# Nanobody substitutions against a Bacillota rhodanese domain-containing protein

The starting nanobody covered a mixed surface on its target, a rhodanese domain-containing protein from Bacillota. The patch included a hydrophobic stretch near the N-terminus, a loop bearing a tryptophan, and a more polar loop leading into a helix.

Target sequence: MNLFNLFRHPKPLENLSPQDISEKWNESPKPVILDVRTQMEYQSGHIEGAKSFPWGQEKEVASQYSADTPLILICKTGHRSQAAANTLLKLGFKKLSHLEGGMDRWKKEGFPTE

Starting nanobody (VHH): QVQLVETGGGLVQPGGSLRLSCTASGFTFDDYLDNWVRQAPGKGLEWLSGIFWDSGYTYYADSVKGRFTISRDNAKNTLYLQMNSLQPDDTAVYFCAKLDLSVPPYPGGELEVIWGQGTQVTVSS

The two are predicted to dock like this:
């Protein structure tokens, strides 16, 4: 097993920019945004409307959202969101995207947090 | 320069327990995941467990969940693996590994992994 497989970018995972997420947030229905950072990181600032599901809680995500639900995954740099996506794909989720560059990019490019 | 040293391996009877340690020196990563990985004779690497840098979140492969416990002592800069209910198919060289998560996963950007030298665990009557 290659150690990098845990964090490998899965082919079905769509990469989004901060602008892409901001535009989707203005649409109806609003996207489901899941922040997979630690709860402490989440509490220190997160994207408006994002819900906290620290990496490793993918079965809880599956208990609350149907596999057909489009999900946007957020982490600090992109690694944890790719790992979470790999697990969610195994749980049957089909419509997954994540913030490329994570919250570091979101903040660097001046997008707001709550 | 980061250096990882594993200790605690050895010979144990089926059903027994061992505690592995991995002591780090020279660490410089800001954002990392500590891991245990094993390689059984004639087989590839198998990831077992990881613990995130704040020690609040732990992750396990299904093959060891419930039997193995990862933990970390930040004051001693030491990673642990408590292994219970050991069986012959747990026989392997066990490695600790630190993954650098501070750099975005761009194409052509490699994950930086620091490996220990490994410690042998043999489960046999």
């Amino acid at each position: 097993m290659n150690l990098f497989n845990l964090f490998r970018h899965p082919k079905p995972l769509e990469n989004l920019s901060p602008q892409d997420i901001s535009e989707k947030w203005n649409e109806s229905p609003k996207p489901v945004i899941l922040d997979v950072r630690t709860q402490m990181e989440y509490q220190s600032g997160h994207i408006e409307g994002a819900k906290s599901f620290p990496w490793g809680q993918e079965k809880e995500v599956a208990s609350q959202y149907s596999a057909d639900t489009p999900l946007i995954l957020i982490c600090k740099t992109g690694h944890r969101s790719q790992a979470a996506a790999n697990t969610l794909l195994k749980l049957g989720f089909k419509k997954l995207s994540h913030l490329e560059g994570g919250m570091d990019r979101w903040k660097k490019e001046g997008f707001p947090t709550e | 320069q980061v250096q990882l040293v594993e200790t605690g391996g050895g010979l144990v009877q089926p059903g027994g327990s061992l505690r592995l340690s991995c002591t780090a020196s020279g660490f410089t990563f800001d954002d990392y995941l500590d891991n245990w990985v094993r390689q059984a004779p004639g087989k590839g690497l198998e990831w077992l467990s990881g613990i995130f840098w704040d020690s609040g979140y732990t992750y396990y492969a299904d093959s060891v969940k419930g039997r193995f416990t990862i933990s970390r002592d930040n004051a001693k800069n030491t990673l642990y693996l408590q292994m219970n209910s050991l069986q012959p198919d747990d026989t392997a060289v066990y490695f600790c590994a630190k993954l650098d998560l501070s750099v975005p996963p761009y194409p052509g950007g490699e994950l930086e992994v620091i490996w220990g030298q490994g410690t042998q665990v043999t489960v046999s009557s």

All structures and outcomes here were computed from predictions of the binding interface, and none was measured. Residues are numbered sequentially along each chain, without an antibody numbering scheme. Each mutant was made from the best binder so far, the incumbent, and compared with it.

## 1. D31I and P105T

With D31I in CDR1 and P105T in CDR3, the nanobody was predicted to bind more tightly, and this mutant became the incumbent. I31 lay against target K76, as the aspartate had. T105 kept the proline's packing on target G78 and H79, gave up Q82, and added hydrogen bonds to the backbone of T77 and G101. Nearby, binder P104 reached target T77, and binder Y106 reached target E100 and R105. Threonine offers a backbone NH and a hydroxyl that proline lacks, which may explain the gain, although neither substitution was tested alone.

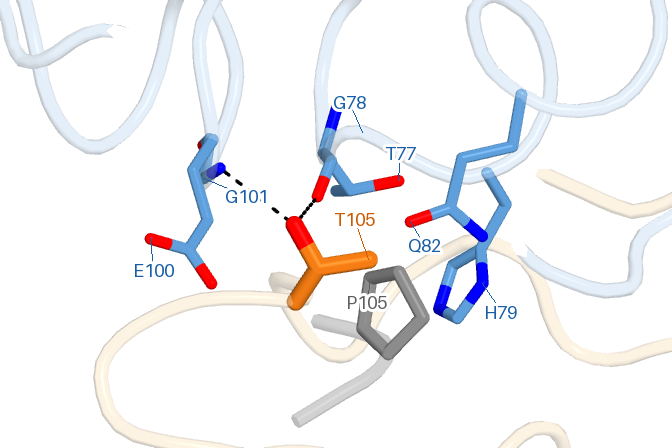
P105T beside target T77, G78, H79 and G101, with the old side chain in gray, the new one in orange and target residues in blue. These views use one predicted model apiece and draw its polar contacts as dashes; the text counts only contacts that most of the models share.

## 2. L33H and Y106M

The model rated L33H with Y106M less likely to bind and could not place the mutant reliably. In the incumbent, L33 of CDR1 touched target F7, while Y106 of CDR3 rested on target E100 and R105. A polar histidine may suit the phenyl ring poorly, and methionine lacks tyrosine's flat packing face. Neither was kept.

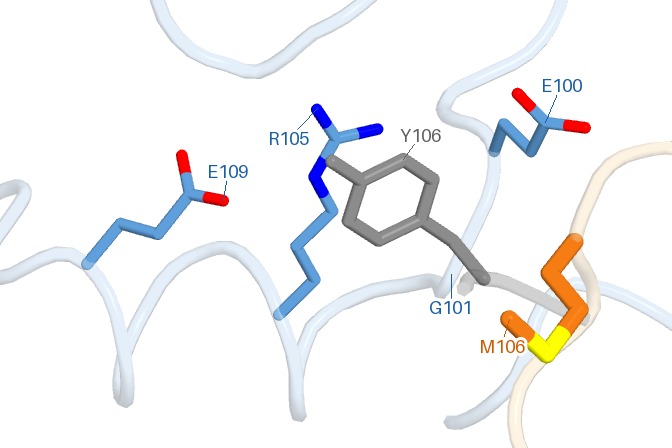
Y106M with target E100, G101, R105 and E109.

## 3. G56S, Y57F and L99V

Tighter binding was predicted for G56S and Y57F in CDR2 together with L99V in CDR3, and all were carried forward. S56 grazed target T38, and the ring at binder position 57, now without a hydroxyl, moved from target P54 to W55, which binder Y59 no longer touched. V99 retained target F7 and added L3. A closer hydrophobic fit seemed plausible, though the credit could not be divided.

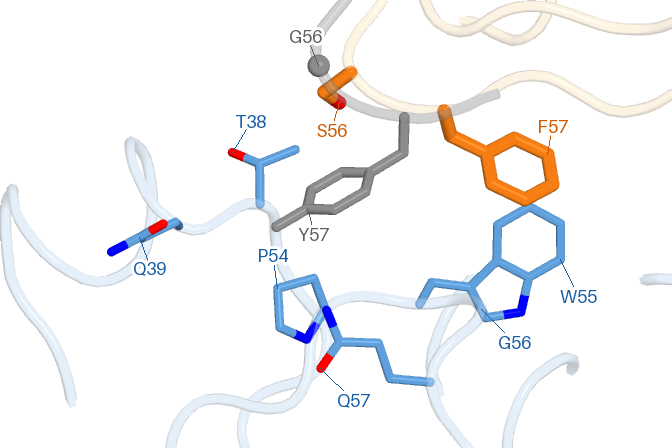
Y57F and G56S near target T38, P54 and W55.

## 4. I31D and L111R

Combining the reversion I31D with L111R made binding far less likely, by the model. No dependable complex emerged. I31 had lain against target K76, and L111 of CDR3 against target F7 and H79. Since the starting design had accommodated aspartate at 31, suspicion fell more on the charged arginine in a leucine's packing site.

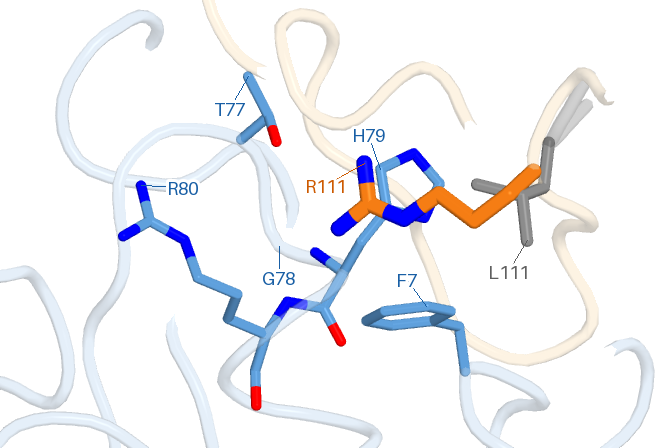
L111R laid onto the earlier design's pose, near target F7, H79 and R80.

## 5. S102H and T105H

The CDR3 mutant carrying S102H and T105H was much less likely to bind, according to the model, and its position on the target was uncertain. S102 had only brushed target T77, whereas T105 had hydrogen-bonded to the backbone of target T77 and G101. A bulky imidazole probably could not reproduce that short-range geometry.

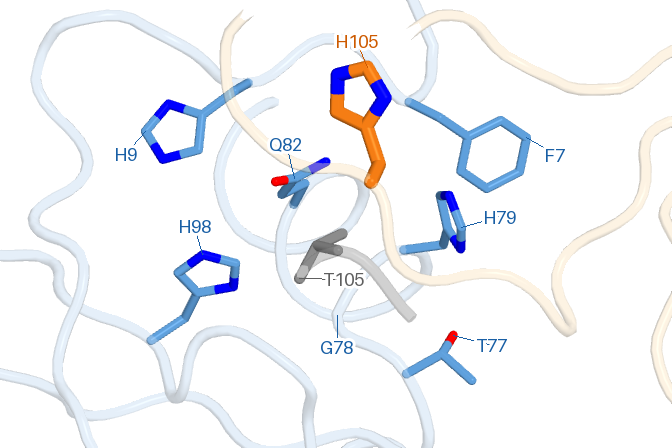
T105H among target T77, G78, H79 and Q82.

## 6. W53H and T105R

W53H plus T105R was predicted to bind far more weakly. In CDR2, H53 lost the tryptophan's packing on target T38 and R80. Binder R105 still touched target H79 but made none of threonine's hydrogen bonds, perhaps because it was too long for the site. Framework W47 also lost target M1 and L6, and new contacts from CDR3 prolines to target D104 and E100 did not compensate.

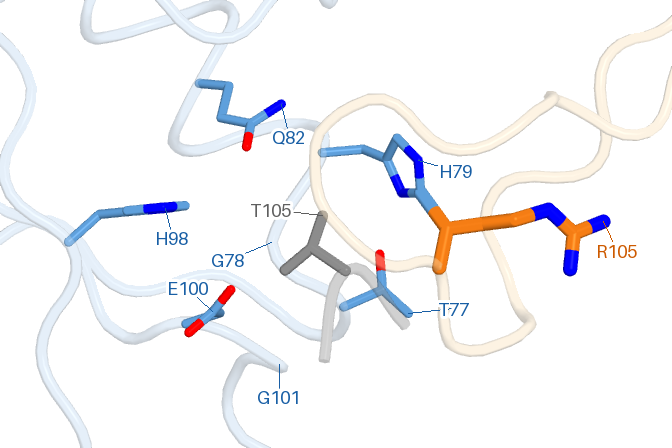
T105R with target T77, H79, E100 and G101.

## 7. L33I, F52R and T105Q

By the model, L33I, F52R and T105Q together left the nanobody far less likely to bind. With no trustworthy pose, only the old contacts offered clues. L33 had met target F7, F52 of CDR2 had packed against target W55 and R80, and T105 had bonded to the target backbone. Arginine at 52 might be repelled by target R80, and glutamine might overshoot threonine's partners.

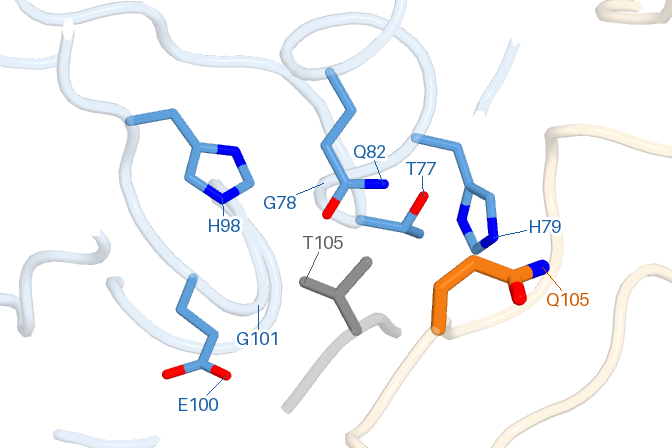
T105Q near target T77, G78, H79 and G101.

## 8. F52W, F57L and L101F

The mutant with F52W, F57L and L101F was computed to be far less likely to bind. It had no well-defined placement. Binder F52 and F57 had both contacted target W55, while L101 of CDR3 had packed on target F7 and H79 and bonded through its backbone to T77. All the replacements were hydrophobic, suggesting that size and shape mattered as well.

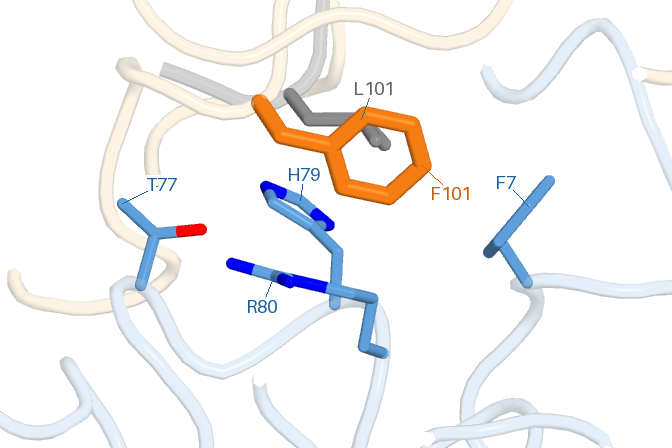
L101F beside target F7, T77, H79 and R80.

## 9. F52Y and V103L

Much weaker binding was predicted for F52Y with V103L. Y52 still packed on target W55 and R80, and the backbone of L103 in CDR3 bonded to target T77 as well as H79. Binder W53 lost target R80, but binder L101 gained it and binder L33 reached target W55. These contacts did not explain so large a decline.

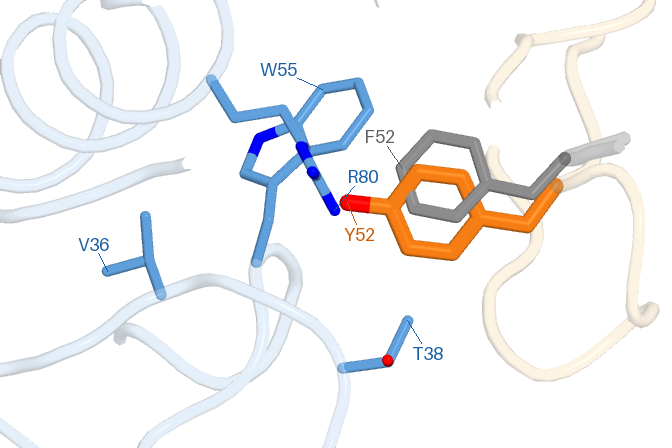
F52Y with target V36, T38, W55 and R80.

## 10. F57R and V113I

The nanobody bearing F57R and V113I was predicted to bind more weakly. R57 traded packing on target W55 for a hydrogen bond to its backbone, and I113 in CDR3 touched target L3 as well as F4. Despite other gains around target W55 and T38, framework W47 lost target L3 and L6. The lost hydrophobic packing may have outweighed the additions.

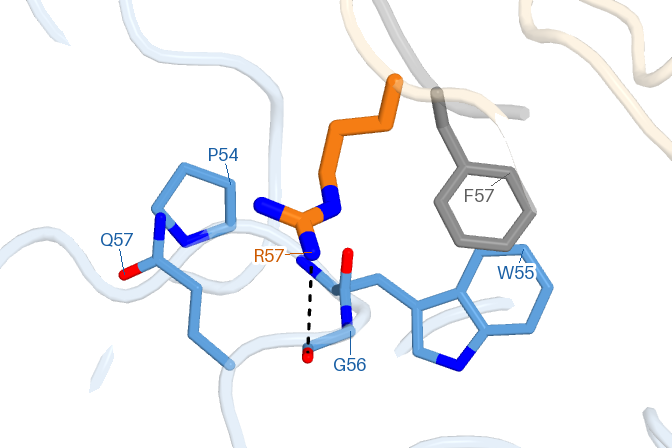
F57R beside target P54, W55, G56 and Q57.

## 11. F52Y, S56G and T105P

F52Y, joined by the reversions S56G and T105P, made the nanobody far less likely to bind in the model. No pose could be trusted. Proline removed the NH and hydroxyl available for bonding to target T77 and G101, a plausible cost. However, tyrosine at 52, the position facing target W55 and R80, had also featured in the decline of mutant 9.

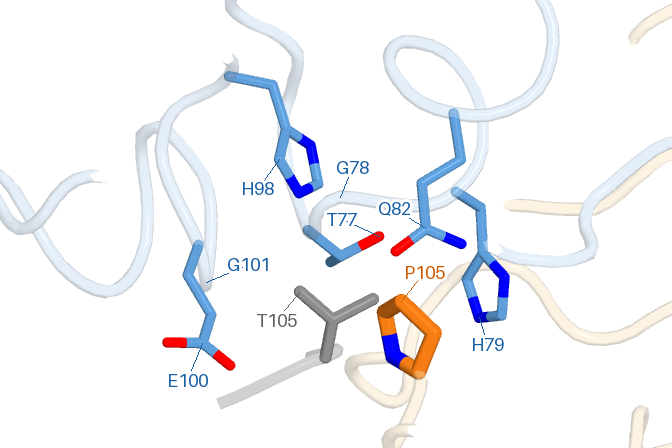
T105P near target T77, G78, H79 and G101.

## 12. S102N and T105R

Binding was far less likely, by the model, with S102N and T105R. The complex could not be predicted with confidence. Both original side chains were small and lay near target T77, so enlarging them may have kept CDR3 from approaching the target backbone.

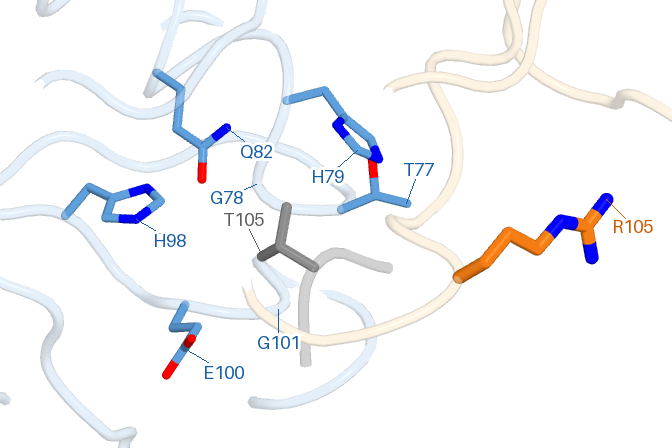
T105R laid onto the earlier design's pose, with target T77, H79 and G101.

## 13. V103N and P104L

The adjacent CDR3 substitutions V103N and P104L gave a mutant predicted to bind much more weakly. N103 bonded to target K76 in place of the old backbone bond to H79, and L104 packed on target F7 and H79 instead of T77. The pose shifted, separating binder I31, L33 and F52 from target K76, F7 and R80, respectively. The rigid proline may have helped hold the loop in register.

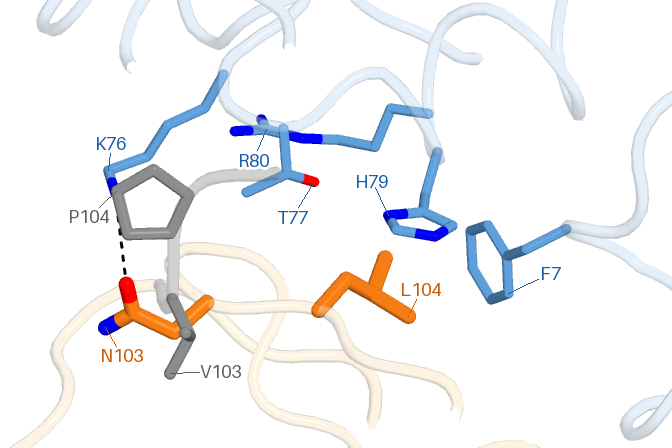
P104L and V103N near target F7, K76, T77 and H79, with the old binder laid onto the new pose.

## 14. W53H, L111N and V113Y

For W53H, L111N and V113Y, the prediction was far weaker binding. H53 lost target R80 and only skimmed T38, N111 let go of target F7 and H79, and Y113 scarcely reached target F4. Binder contacts along the target's N-terminal helix also rearranged. As with arginine earlier, a polar residue at 111 appeared to be a poor substitute for leucine.

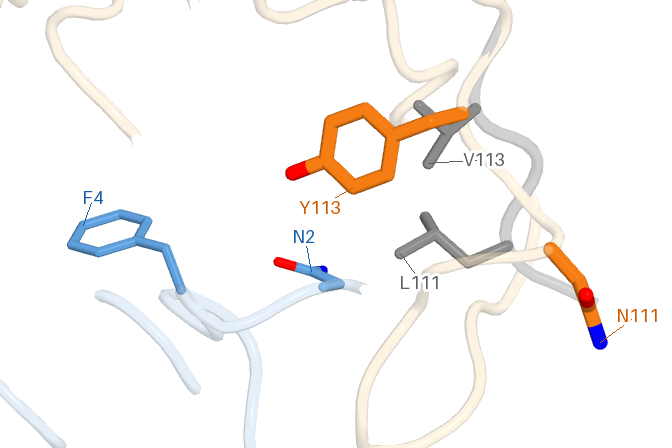
L111N and V113Y near target N2 and F4, with the old binder laid onto the new pose.

## 15. N35D and W53G

The mutant with N35D in CDR1 and W53G in CDR2 was predicted to bind more tightly and became the incumbent. D35 kept the contact with target L3, while G53 gave up target R80 and barely met T38. In exchange, binder L33 packed on target W55, and both S56 and the backbone of F57 hydrogen-bonded to that tryptophan's backbone. Glycine may have let CDR2 settle in a way histidine had not, though D35 could also have contributed.

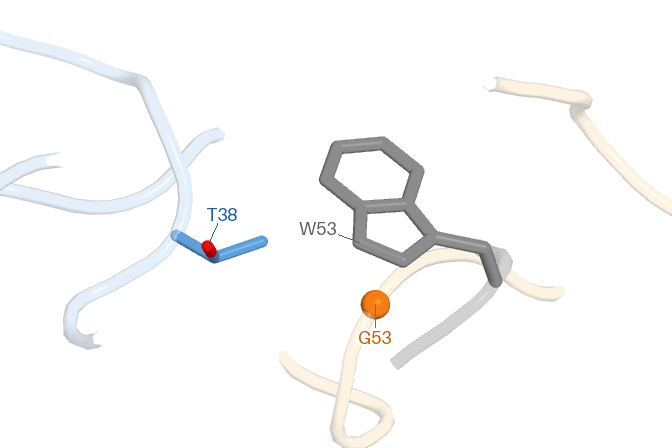
W53G beside target T38, with the old binder laid onto the new pose.

## 16. P104G, Y106G and V113I

P104G, Y106G and V113I weakened predicted binding. G104 retained only glancing contacts, and G106 lost target E100 and R105, although I113 picked up target L3. Elsewhere in CDR3, V99 left target F7, and L101 left target T77 and H79. The glycines probably loosened this loop as well as removing packing surface.

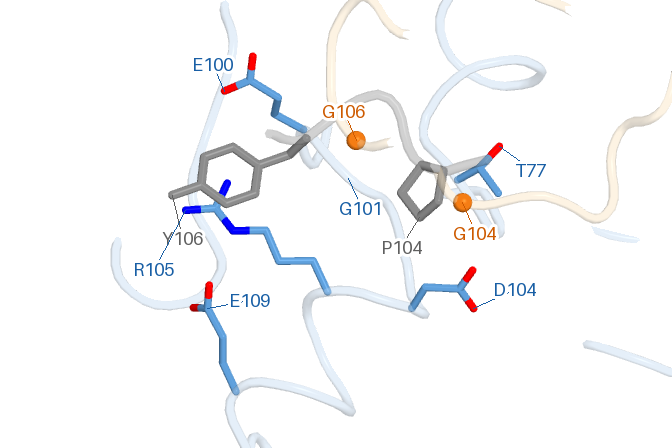
P104G and Y106G with target T77, E100, D104 and R105.

## 17. S56F and V103Q

With S56F and V103Q, the nanobody was expected to bind far more weakly. Q103 preserved the backbone bond to target H79, but F56 found no stable partner. Target W55 lost its hydrogen bonds to binder positions 56 and 57 and its packing with binder L33, although binder Y59 now touched it. A large ring at 56 may have disrupted the close approach of CDR2.

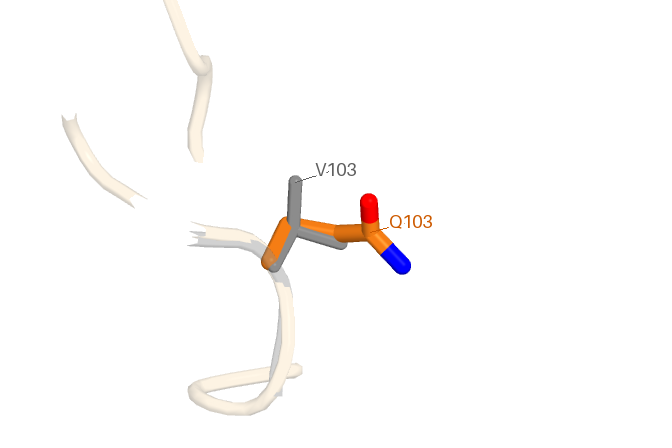
V103Q, with no target residue near enough to be drawn.

## 18. D35E and F57I

D35E with F57I was predicted to bind much more weakly, leaving the incumbent in place. E35 still touched target L3. I57 kept packing on target W55 but lost the backbone bond to it, along with contacts to target L6 and G56. Binder L33 and S56 also parted from target W55. A branched aliphatic side chain seemed unable to cover the same surface as the ring, though its effect was not isolated.

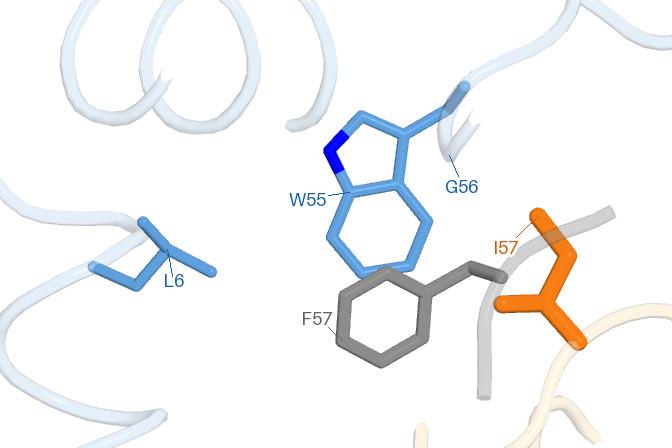
F57I beside target L6, W55 and G56.

## The final design

Mutant 15 was the best overall, carrying D31I, N35D, W53G, G56S, Y57F, L99V and P105T. It was predicted to bind far more tightly than the starting nanobody, and its interface was modelled with confidence.

Final sequence: QVQLVETGGGLVQPGGSLRLSCTASGFTFDIYLDDWVRQAPGKGLEWLSGIFGDSSFTYYADSVKGRFTISRDNAKNTLYLQMNSLQPDDTAVYFCAKVDLSVPTYPGGELEVIWGQGTQVTVSS

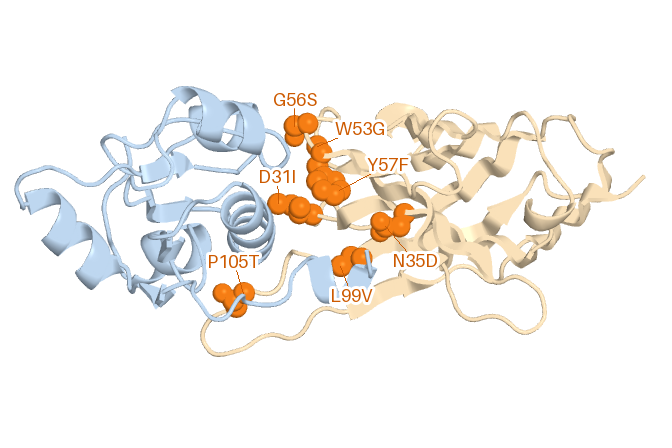
The final complex, with the target in pale blue, the binder in pale orange and side chains that differ from the start as orange spheres.

## What this target wants from a binder

Because substitutions always came in groups, preferences at single positions remained inferences. Along target T77 to H79, the predictions favored a CDR3 lying close enough to hydrogen-bond through its backbone at L101, V103 and T105. Small, hydroxyl-bearing threonine suited position 105, and every mutant replacing it with histidine, arginine, glutamine or proline fared far worse. A rigid P104 and an aromatic Y106 extended the interface to target E100, G101 and R105.

Around target W55, they favored leucine at binder position 33, phenylalanines at 52 and 57, glycine at 53 and a small polar serine at 56. The target's N-terminal stretch, including L3, L6 and F7, was best covered by mostly hydrophobic binder residues, notably L33, W47, V99, L101 and L111.

The predictions argued against polar residues at binder positions 33 and 111, bulk at 56 and 105, nonaromatic residues at 57, glycines at 104 and 106, and even conservative replacements of F52. New contacts alone were a poor guide, since many mutants gained some and were still predicted to bind more weakly.